Client: Which surface does this minibinder cover on its target, an 8-oxo-dGTP diphosphatase from the Terrabacteria group?

Target sequence: MITVVVALIEKDNKYLIARRSTGSQDVLGKWEFPGGKVENDETEEHAIEREIKEEFEIDIKAIRFLTNNVCEYPSKTIDLRLYECKYLSGEFHLHDHSEYLFVDKNEFINYDLCPTDIPLAEFVKEKRK

Starting binder: GDYDDYDYYSSEFKYSSEFRKALKRWYNRVYEMYQEAIKNGDSKSKIQRLYRRLARIYAALKN

The two are predicted to dock like this:
Amino acid sequence: MITVVVALIEKDNKYLIARRSTGSQDVLGKWEFPGGKVENDETEEHAIEREIKEEFEIDIKAIRFLTNNVCEYPSKTIDLRLYECKYLSGEFHLHDHSEYLFVDKNEFINYDLCPTDIPLAEFVKEKRK
Amino acid sequence: GDYDDYDYYSSEFKYSSEFRKALKRWYNRVYEMYQEAIKNGDSKSKIQRLYRRLARIYAALKN
Repeated sequence: MITVVVALIEKDNKYLIARRSTGSQDVLGKWEFPGGKVENDETEEHAIEREIKEEFEIDIKAIRFLTNNVCEYPSKTIDLRLYECKYLSGEFHLHDHSEYLFVDKNEFINYDLCPTDIPLAEFVKEKRK
Repeated sequence: GDYDDYDYYSSEFKYSSEFRKALKRWYNRVYEMYQEAIKNGDSKSKIQRLYRRLARIYAALKN
């Protein structure tokens, strides 16, 4: 099982989504909650803060685990772990994404999310105030 | 991110029953948006984007 951390980054009661500009044909041009694979025996919190710094050059703080989504693939199983995060500082510089938005939880439906992010968006809509 | 992150969205992978329920709810809502766009005479590009979203969710449901 591979652990992937996913950042729910809040700023002013809106949440960061970003549009993929790299990757396979399945994901290119789709929106996602950003994140990445946990590596090198790091904590999940460290992994998320590192990934977001690499992808956007911003500083965030991982606050708490929210929920997970287990995805079964023919050769591997991936555990997508959603974390509540707060934006701290920094200006966005995009490396693997073409654009980003801060979106109200009720408006996620207007964006073509990667399918594996859909259950996470549903959780945020239903479980967050 | 990591290039492995991009590969786990492949349409060839299987999804759990809870994941499928979320996908079905999302599909139904996008389908309503698609039907409304047609009825309202929205642009062809908007209608086609909604159709492509439905096709992708449907492919995911088939896994």

Consultant: It covers a largely hydrophobic patch around the target's Ile109, Pro115 and Ile118, bordered by Glu122, and reaches across to the strand carrying Glu72 and Tyr73. The structures are computed, and every effect on binding is a judgment from a model's assessment of the interface, with nothing measured.

Client: What does the first step do, with Tyr9Met in the binder's loop and Arg53Ile in helix 3?

Consultant: Predicted binding is unchanged. Met9 trades tyrosine's hydrogen bonds to the target's Thr116 and Asp117 for packing around Val27 and Pro115. Ile53 loses arginine's hydrogen bonds to the target backbone but stays against Asp112. New packing may offset the polar losses. The starting binder remains the best design so far.

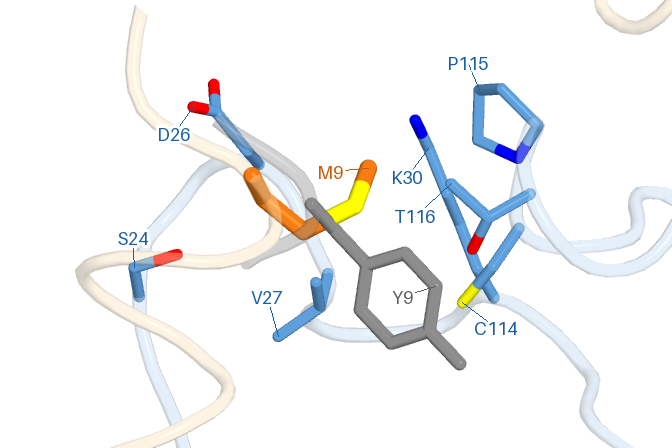
Tyr9Met near the target's Val27, Pro115 and Thr116, with the old side chain gray, the new one orange and target residues blue. Here and below, any dashes link polar atoms that lie close in one sampled model; only those that persist from model to model count as bonds in the text.

Client: What about Trp26Phe, in helix 2?

Consultant: The calculation is indifferent to it. The smaller ring loses the target's Phe108 and Ala121 but still lies against Ile109, Leu113 and Ile118, apparently covering enough of the patch. Tryptophan stays.

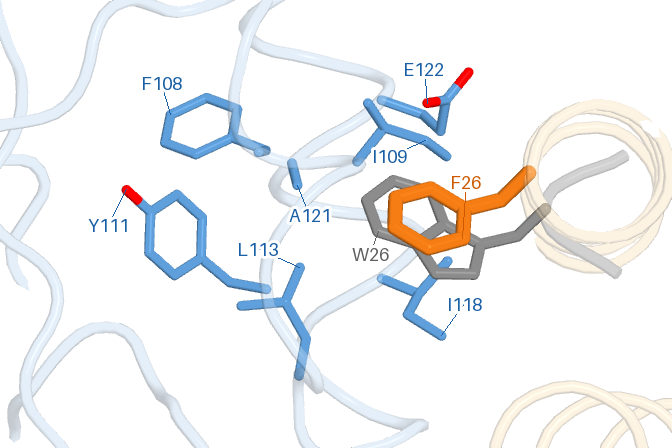
Trp26Phe beside the target's Ile109, Leu113 and Ile118.

Client: And Lys14Arg in the loop, with Glu32Lys in helix 2?

Consultant: Predicted binding holds level, so neither is kept. Position 14 bonds to the target's Glu72 backbone to backbone, which either residue can do. The binder's position 32 has no lasting target contact with either charge.

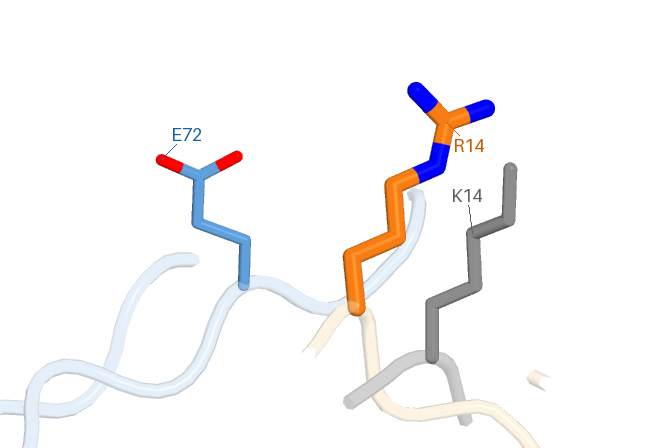
Lys14Arg beside the target's Glu72.

Client: How do Gly1Asp at the N-terminus and Tyr6Lys in helix 1 fare?

Consultant: They are computed to be neutral and are set aside. Lys6, unlike the tyrosine, engages the target, forming salt bridges with Glu32 and Asp117. But position 1 loses its hydrogen bond to the target's Glu55, the pose shifts, and the binder's Lys14 loses its backbone pairing. Gains and losses may cancel.

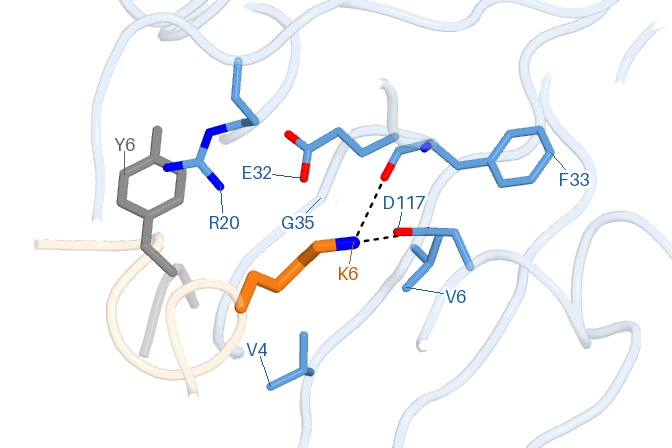
Tyr6Lys near the target's Val4, Glu32 and Asp117.

Client: What happens with Glu12Leu in the loop and Phe19Ala in helix 2?

Consultant: The pair is predicted to strengthen binding and becomes the best design so far. Where glutamate only grazed the target's Pro74, Leu12 rests against Tyr73. Ala19 keeps the target's Pro115 and Thr116 but gives up Asn69 and Pro119, and the binder repositions. Added hydrophobic contact or relief of crowding could be responsible; this step cannot separate them.

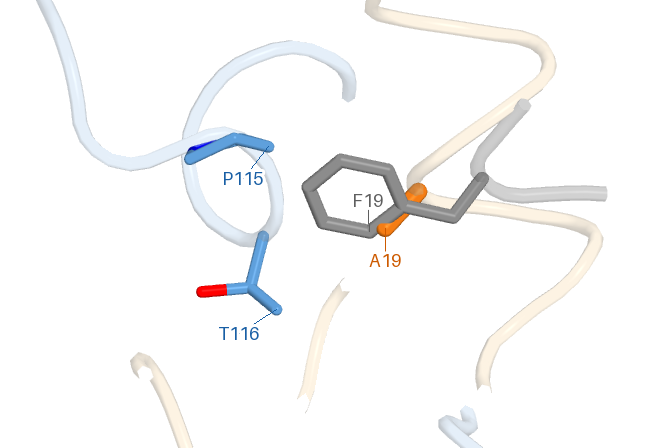
Phe19Ala by the target's Pro115 and Thr116, with the old binder overlaid on the new pose.

Client: From there, what of Ser11Asp in the loop with Ala19Tyr?

Consultant: That combination is disfavored by the calculation and dropped. Serine only brushed the target's Asp26, whereas Asp11 puts a like charge beside it. Tyr19 reaches the target's Asn69, Cys71 and Pro119 and hydrogen bonds to the Thr116 backbone. Repulsion or bulk may outweigh those extra contacts.

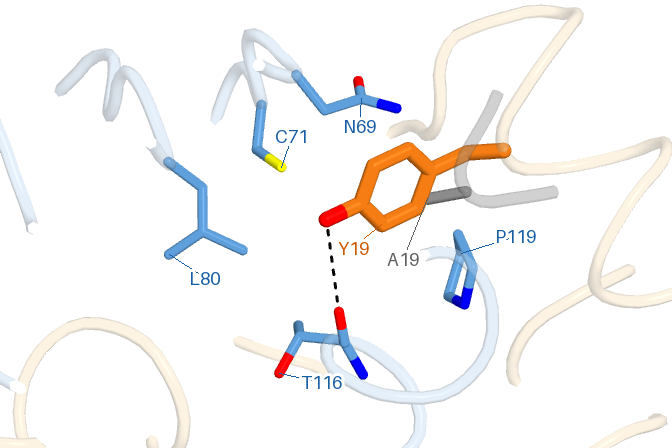
Ala19Tyr among the target's Asn69, Cys71, Thr116 and Pro119, with the old binder overlaid on the new pose.

Client: And Asp2Asn in helix 1, with Ser11Ala?

Consultant: Predicted binding is about the same, so neither is adopted. Asn2 removes a like charge near the target's Glu39 but loosens contact with Lys37, while Ala11 gives up serine's faint contacts. The pose shifts, yet neither original side chain appears essential.

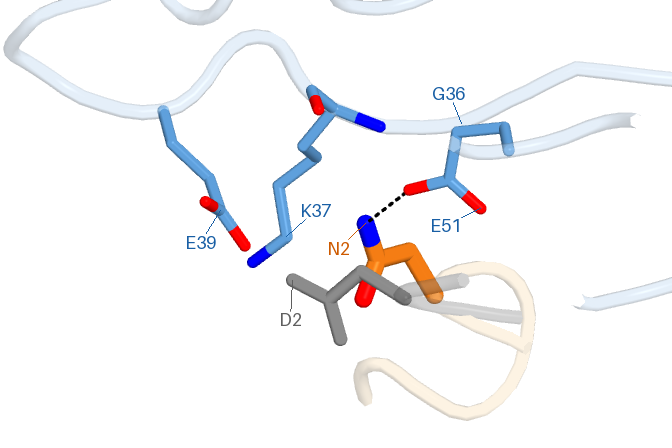
Asp2Asn near the target's Lys37, Glu39 and Glu51.

Client: What about Tyr3Ser in helix 1 and Arg25Val in helix 2?

Consultant: They are predicted to weaken binding and are discarded. Tyr3 hydrogen bonds to the target's Glu32 and Arg25 forms a salt bridge with its Glu122. Short serine and nonpolar valine preserve neither link, and either loss could matter.

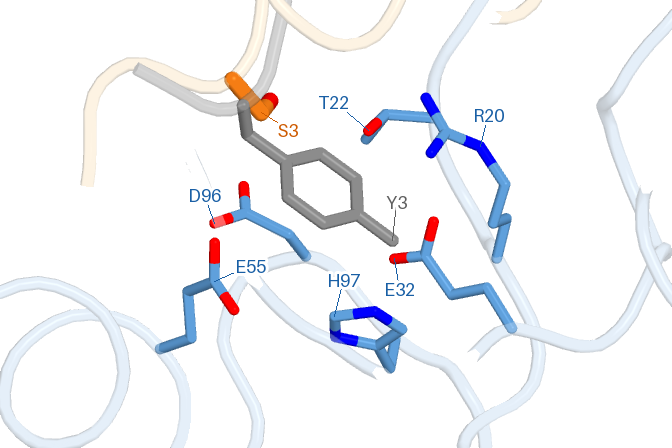
Tyr3Ser near the target's Thr22, Glu32 and Asp96.

Client: Suppose Ala19Tyr comes with Arg25His?

Consultant: Predicted binding is reduced, and the pair is left out. Tyr19 moves alanine's contacts from the target's Pro115 and Thr116 to Asn69 and Pro119. Histidine, shorter than arginine and mostly neutral, hardly reaches the target's Glu122. Both positions have now figured in repeated setbacks, though never alone.

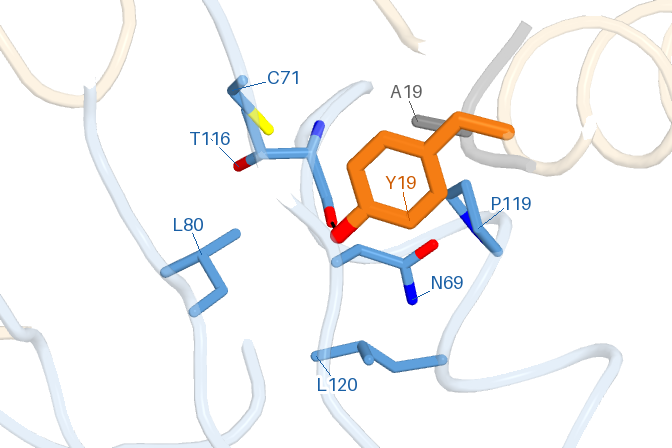
Ala19Tyr near the target's Asn69 and Pro119, with the old binder overlaid on the new pose.

Client: What does Trp26Glu do?

Consultant: It is computed to be strongly unfavorable, so tryptophan stays. The ring sits among the target's Phe108, Ile109, Leu113 and Ile118; with glutamate, the binder cannot be placed reliably. Burying a charge in that hydrophobic patch, next to the target's acidic Glu122, is probably costly.

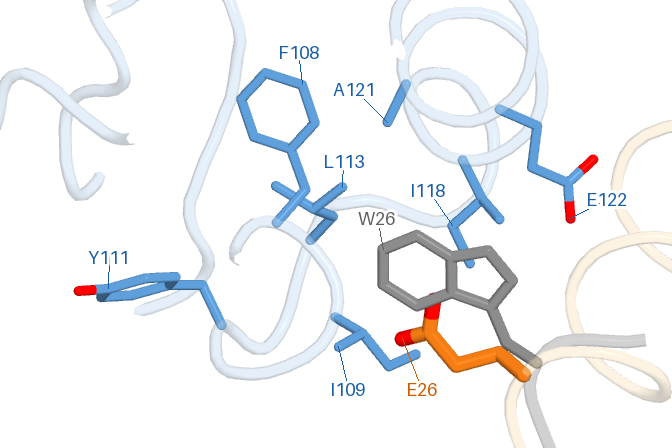
Trp26Glu at the target's Phe108, Ile109, Ile118 and Glu122.

Client: And Tyr8Glu, in the loop?

Consultant: The calculation favors it, making this the best design so far. Tyr8 by now only skims the target's Lys76, and Glu8 finds no stable partner, although the binder's Ser10 gains contact with the target's Thr116. An acid may suit the nearby lysine, but the contacts do not really explain the gain.

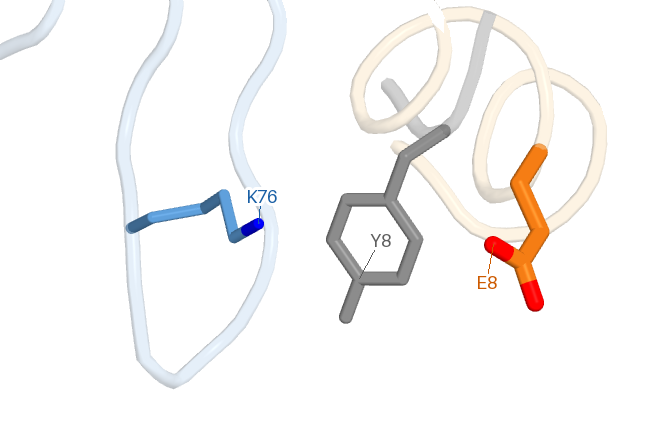
Tyr8Glu near the target's Lys76.

Client: How about Ala19Leu and Arg29Glu, both in helix 2?

Consultant: Predicted binding is sharply reduced, and neither is kept. Leucine touches the target's Pro119, as alanine now does. Glu29 exchanges arginine's salt bridge with the target's Glu122 for one with Lys125. The pose shifts, and the binder's Ser10 and Phe13 lose contacts. Bulk at 19 or the reversed charge could be to blame.

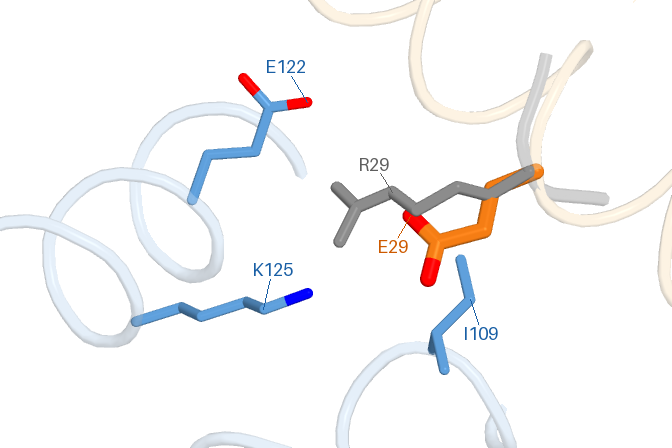
Arg29Glu beside the target's Ile109, Glu122 and Lys125.

Client: What about Asp2Gln, with Arg56Trp in helix 3?

Consultant: They leave predicted binding unchanged and are not carried forward. Gln2 swaps a salt bridge with the target's Lys37 for a hydrogen bond to Asp117. Trp56 loses the bridge to the target's Asp112, but removes a like charge beside Lys30 and adds packing against Asp26. These look like even trades.

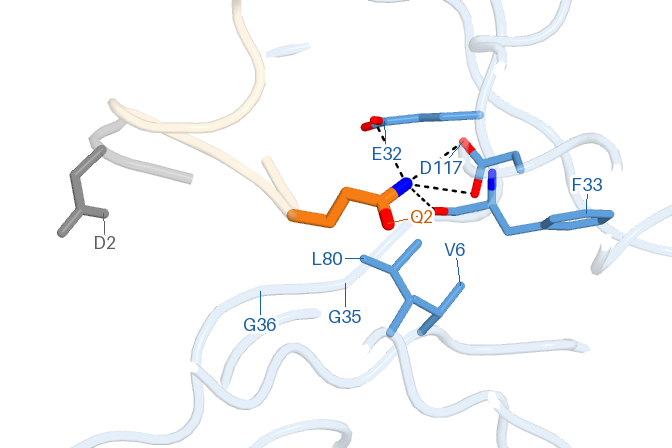
Asp2Gln near the target's Glu32 and Asp117, with the old binder overlaid on the new pose.

Client: And Ala19Ser together with Trp26Lys?

Consultant: They are heavily disfavored by the calculation and dropped. Alanine's contact with the target's Pro119 and tryptophan's with the hydrophobic patch give way to a complex too uncertain to interpret. Given the glutamate result, charge at 26 is the likelier cause, though serine may contribute.

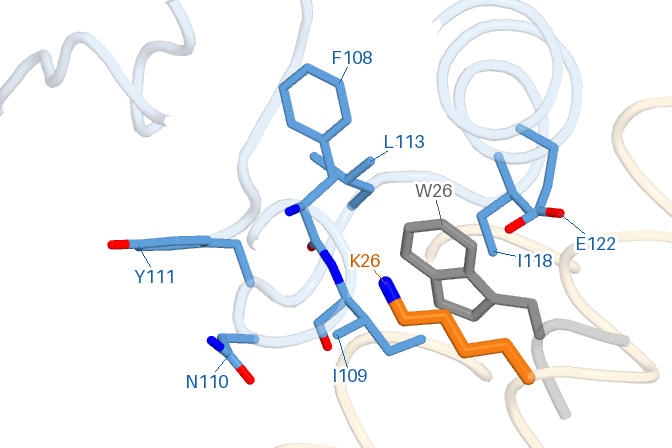
Trp26Lys by the target's Phe108, Ile109 and Ile118, with the variant overlaid on the earlier design's pose.

Client: What comes of Phe13Ile in the loop, with Trp26Phe?

Consultant: Predicted binding is improved, and this becomes the best design so far. Ile13 keeps the target's Cys71 and Tyr73 while releasing Glu72 and Ile78. Phe26 retains tryptophan's partners apart from Ala121. The binder's Tyr6 and Ser10 gain hydrogen bonds to the target's Lys37 and Asp26, while other loop contacts rearrange. Trp26Phe alone was neutral, which hints at Ile13, but that was in a different background.

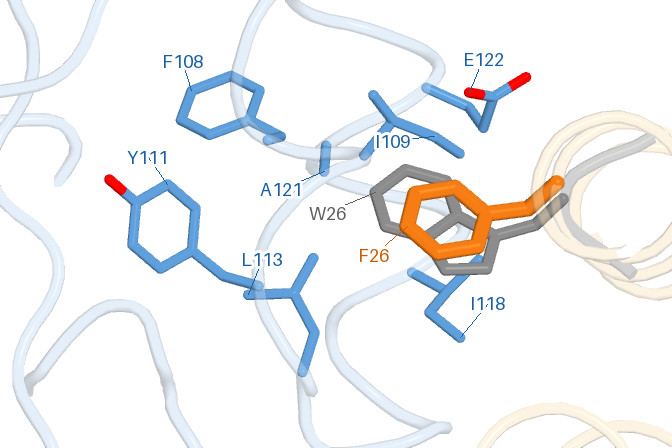
Trp26Phe against the target's Phe108, Ile109, Leu113 and Ile118.

Client: And Gly1Ser, with Asp5Tyr in helix 1?

Consultant: The computed effect is neutral, so both are passed over. Ser1 keeps the backbone bond to the target's Glu55 and exchanges Gly35 for Glu51. Tyr5 meets the target's Val4 and Ile78, where aspartate just grazed Lys76. The binder's Tyr3 and Tyr6 lose contacts, perhaps cancelling that gain.

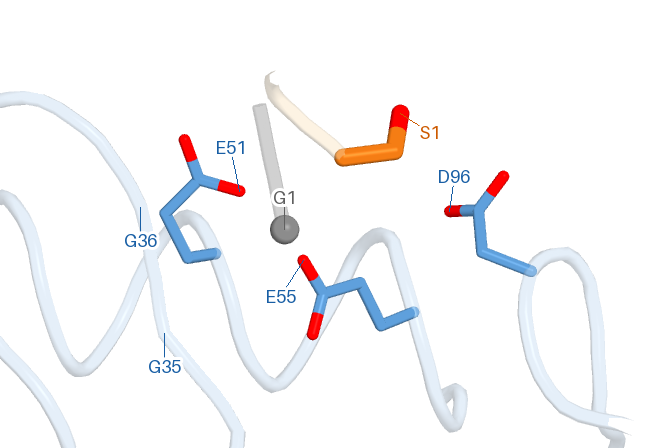
Gly1Ser near the target's Gly35, Glu51 and Glu55.

Client: What about Ile13Val and Tyr15Val, both in the loop?

Consultant: Predicted binding stays level, and neither is adopted. Val13 meets the target's Cys71 and Tyr73 just as isoleucine does. Val15 leaves the target's Asn69 and Thr116 for Cys71. Small hydrophobic side chains seem sufficient along this strand.

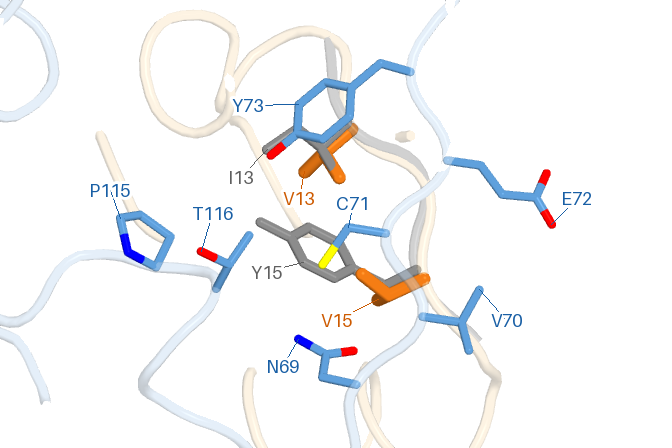
Ile13Val and Tyr15Val along the target's Asn69, Cys71 and Tyr73.

Client: How do Tyr6Phe and Leu12Met compare?

Consultant: The calculation rates them about equal to the best design so far, which stands. Without the hydroxyl, Phe6 loses the target's Lys37 but keeps Ile2, Lys76 and Ile78. Met12 touches the target's Pro74 like leucine. Preserved nonpolar packing appears to be enough.

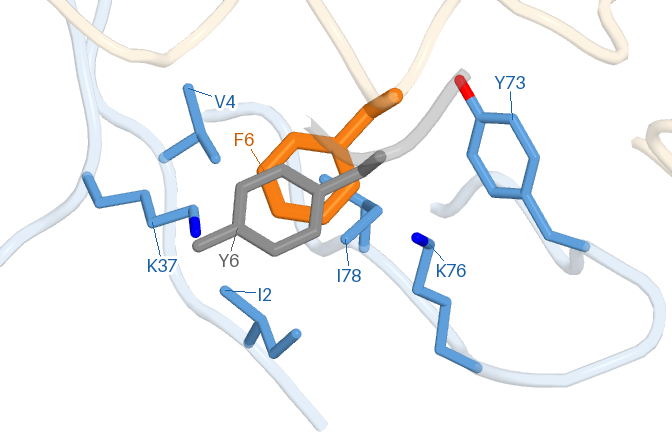
Tyr6Phe among the target's Ile2, Lys37, Lys76 and Ile78.

Client: And Phe26Lys?

Consultant: It is predicted to weaken binding greatly, so phenylalanine stays. The ring covers the target's Phe108, Ile109, Leu113 and Ile118, while lysine yields no dependable placement. This time lysine acts alone, suggesting the patch rejects either charge, even with the target's Glu122 nearby.

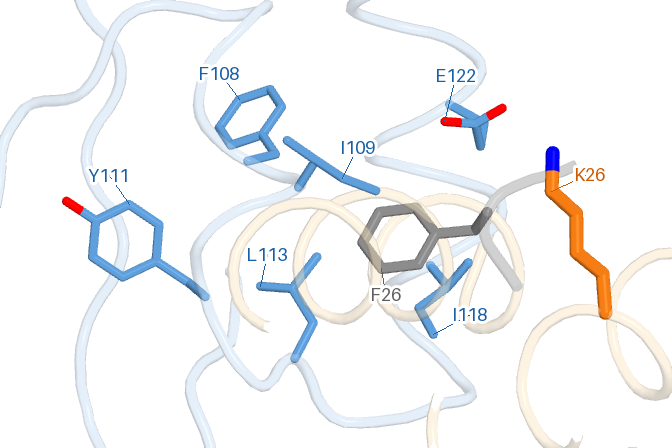
Phe26Lys by the target's Phe108, Leu113 and Ile118, with the variant overlaid on the earlier design's pose.

Client: Which design is best overall?

Consultant: The one carrying Tyr8Glu, Glu12Leu, Phe13Ile, Phe19Ala and Trp26Phe. Its predicted binding is far better than the starting binder's, and its interface is modelled with confidence.

Final binder: GDYDDYDEYSSLIKYSSEARKALKRFYNRVYEMYQEAIKNGDSKSKIQRLYRRLARIYAALKN

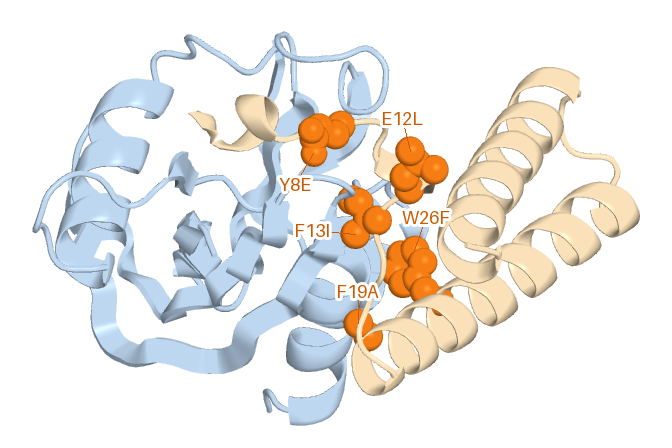
The whole final complex, with the target pale blue, the binder pale orange and side chains that differ from the start as orange spheres.

Client: So what does this target want from a binder?

Consultant: Most clearly, the predictions favor an aromatic ring at binder position 26, phenylalanine or tryptophan, against the target's Phe108, Ile109, Leu113 and Ile118. They also favor keeping the binder's Arg25 and Arg29 facing the target's Glu122, and a small alanine at 19 near its Pro119, though those positions only changed alongside others.

In the binder's loop, the predictions lean toward aliphatic side chains at 12 and 13, against the target's Cys71, Tyr73 and Pro74, with position 14 pairing its backbone with the target's Glu72. They prefer glutamate to tyrosine at 8; in the final model it reaches the target's Ser75 and Lys76. The binder's N-terminus and helix 3 look more tolerant.

What they disfavor above all is a charge at binder position 26 and, less certainly, bulk at 19 or the loss of either arginine at 25 and 29.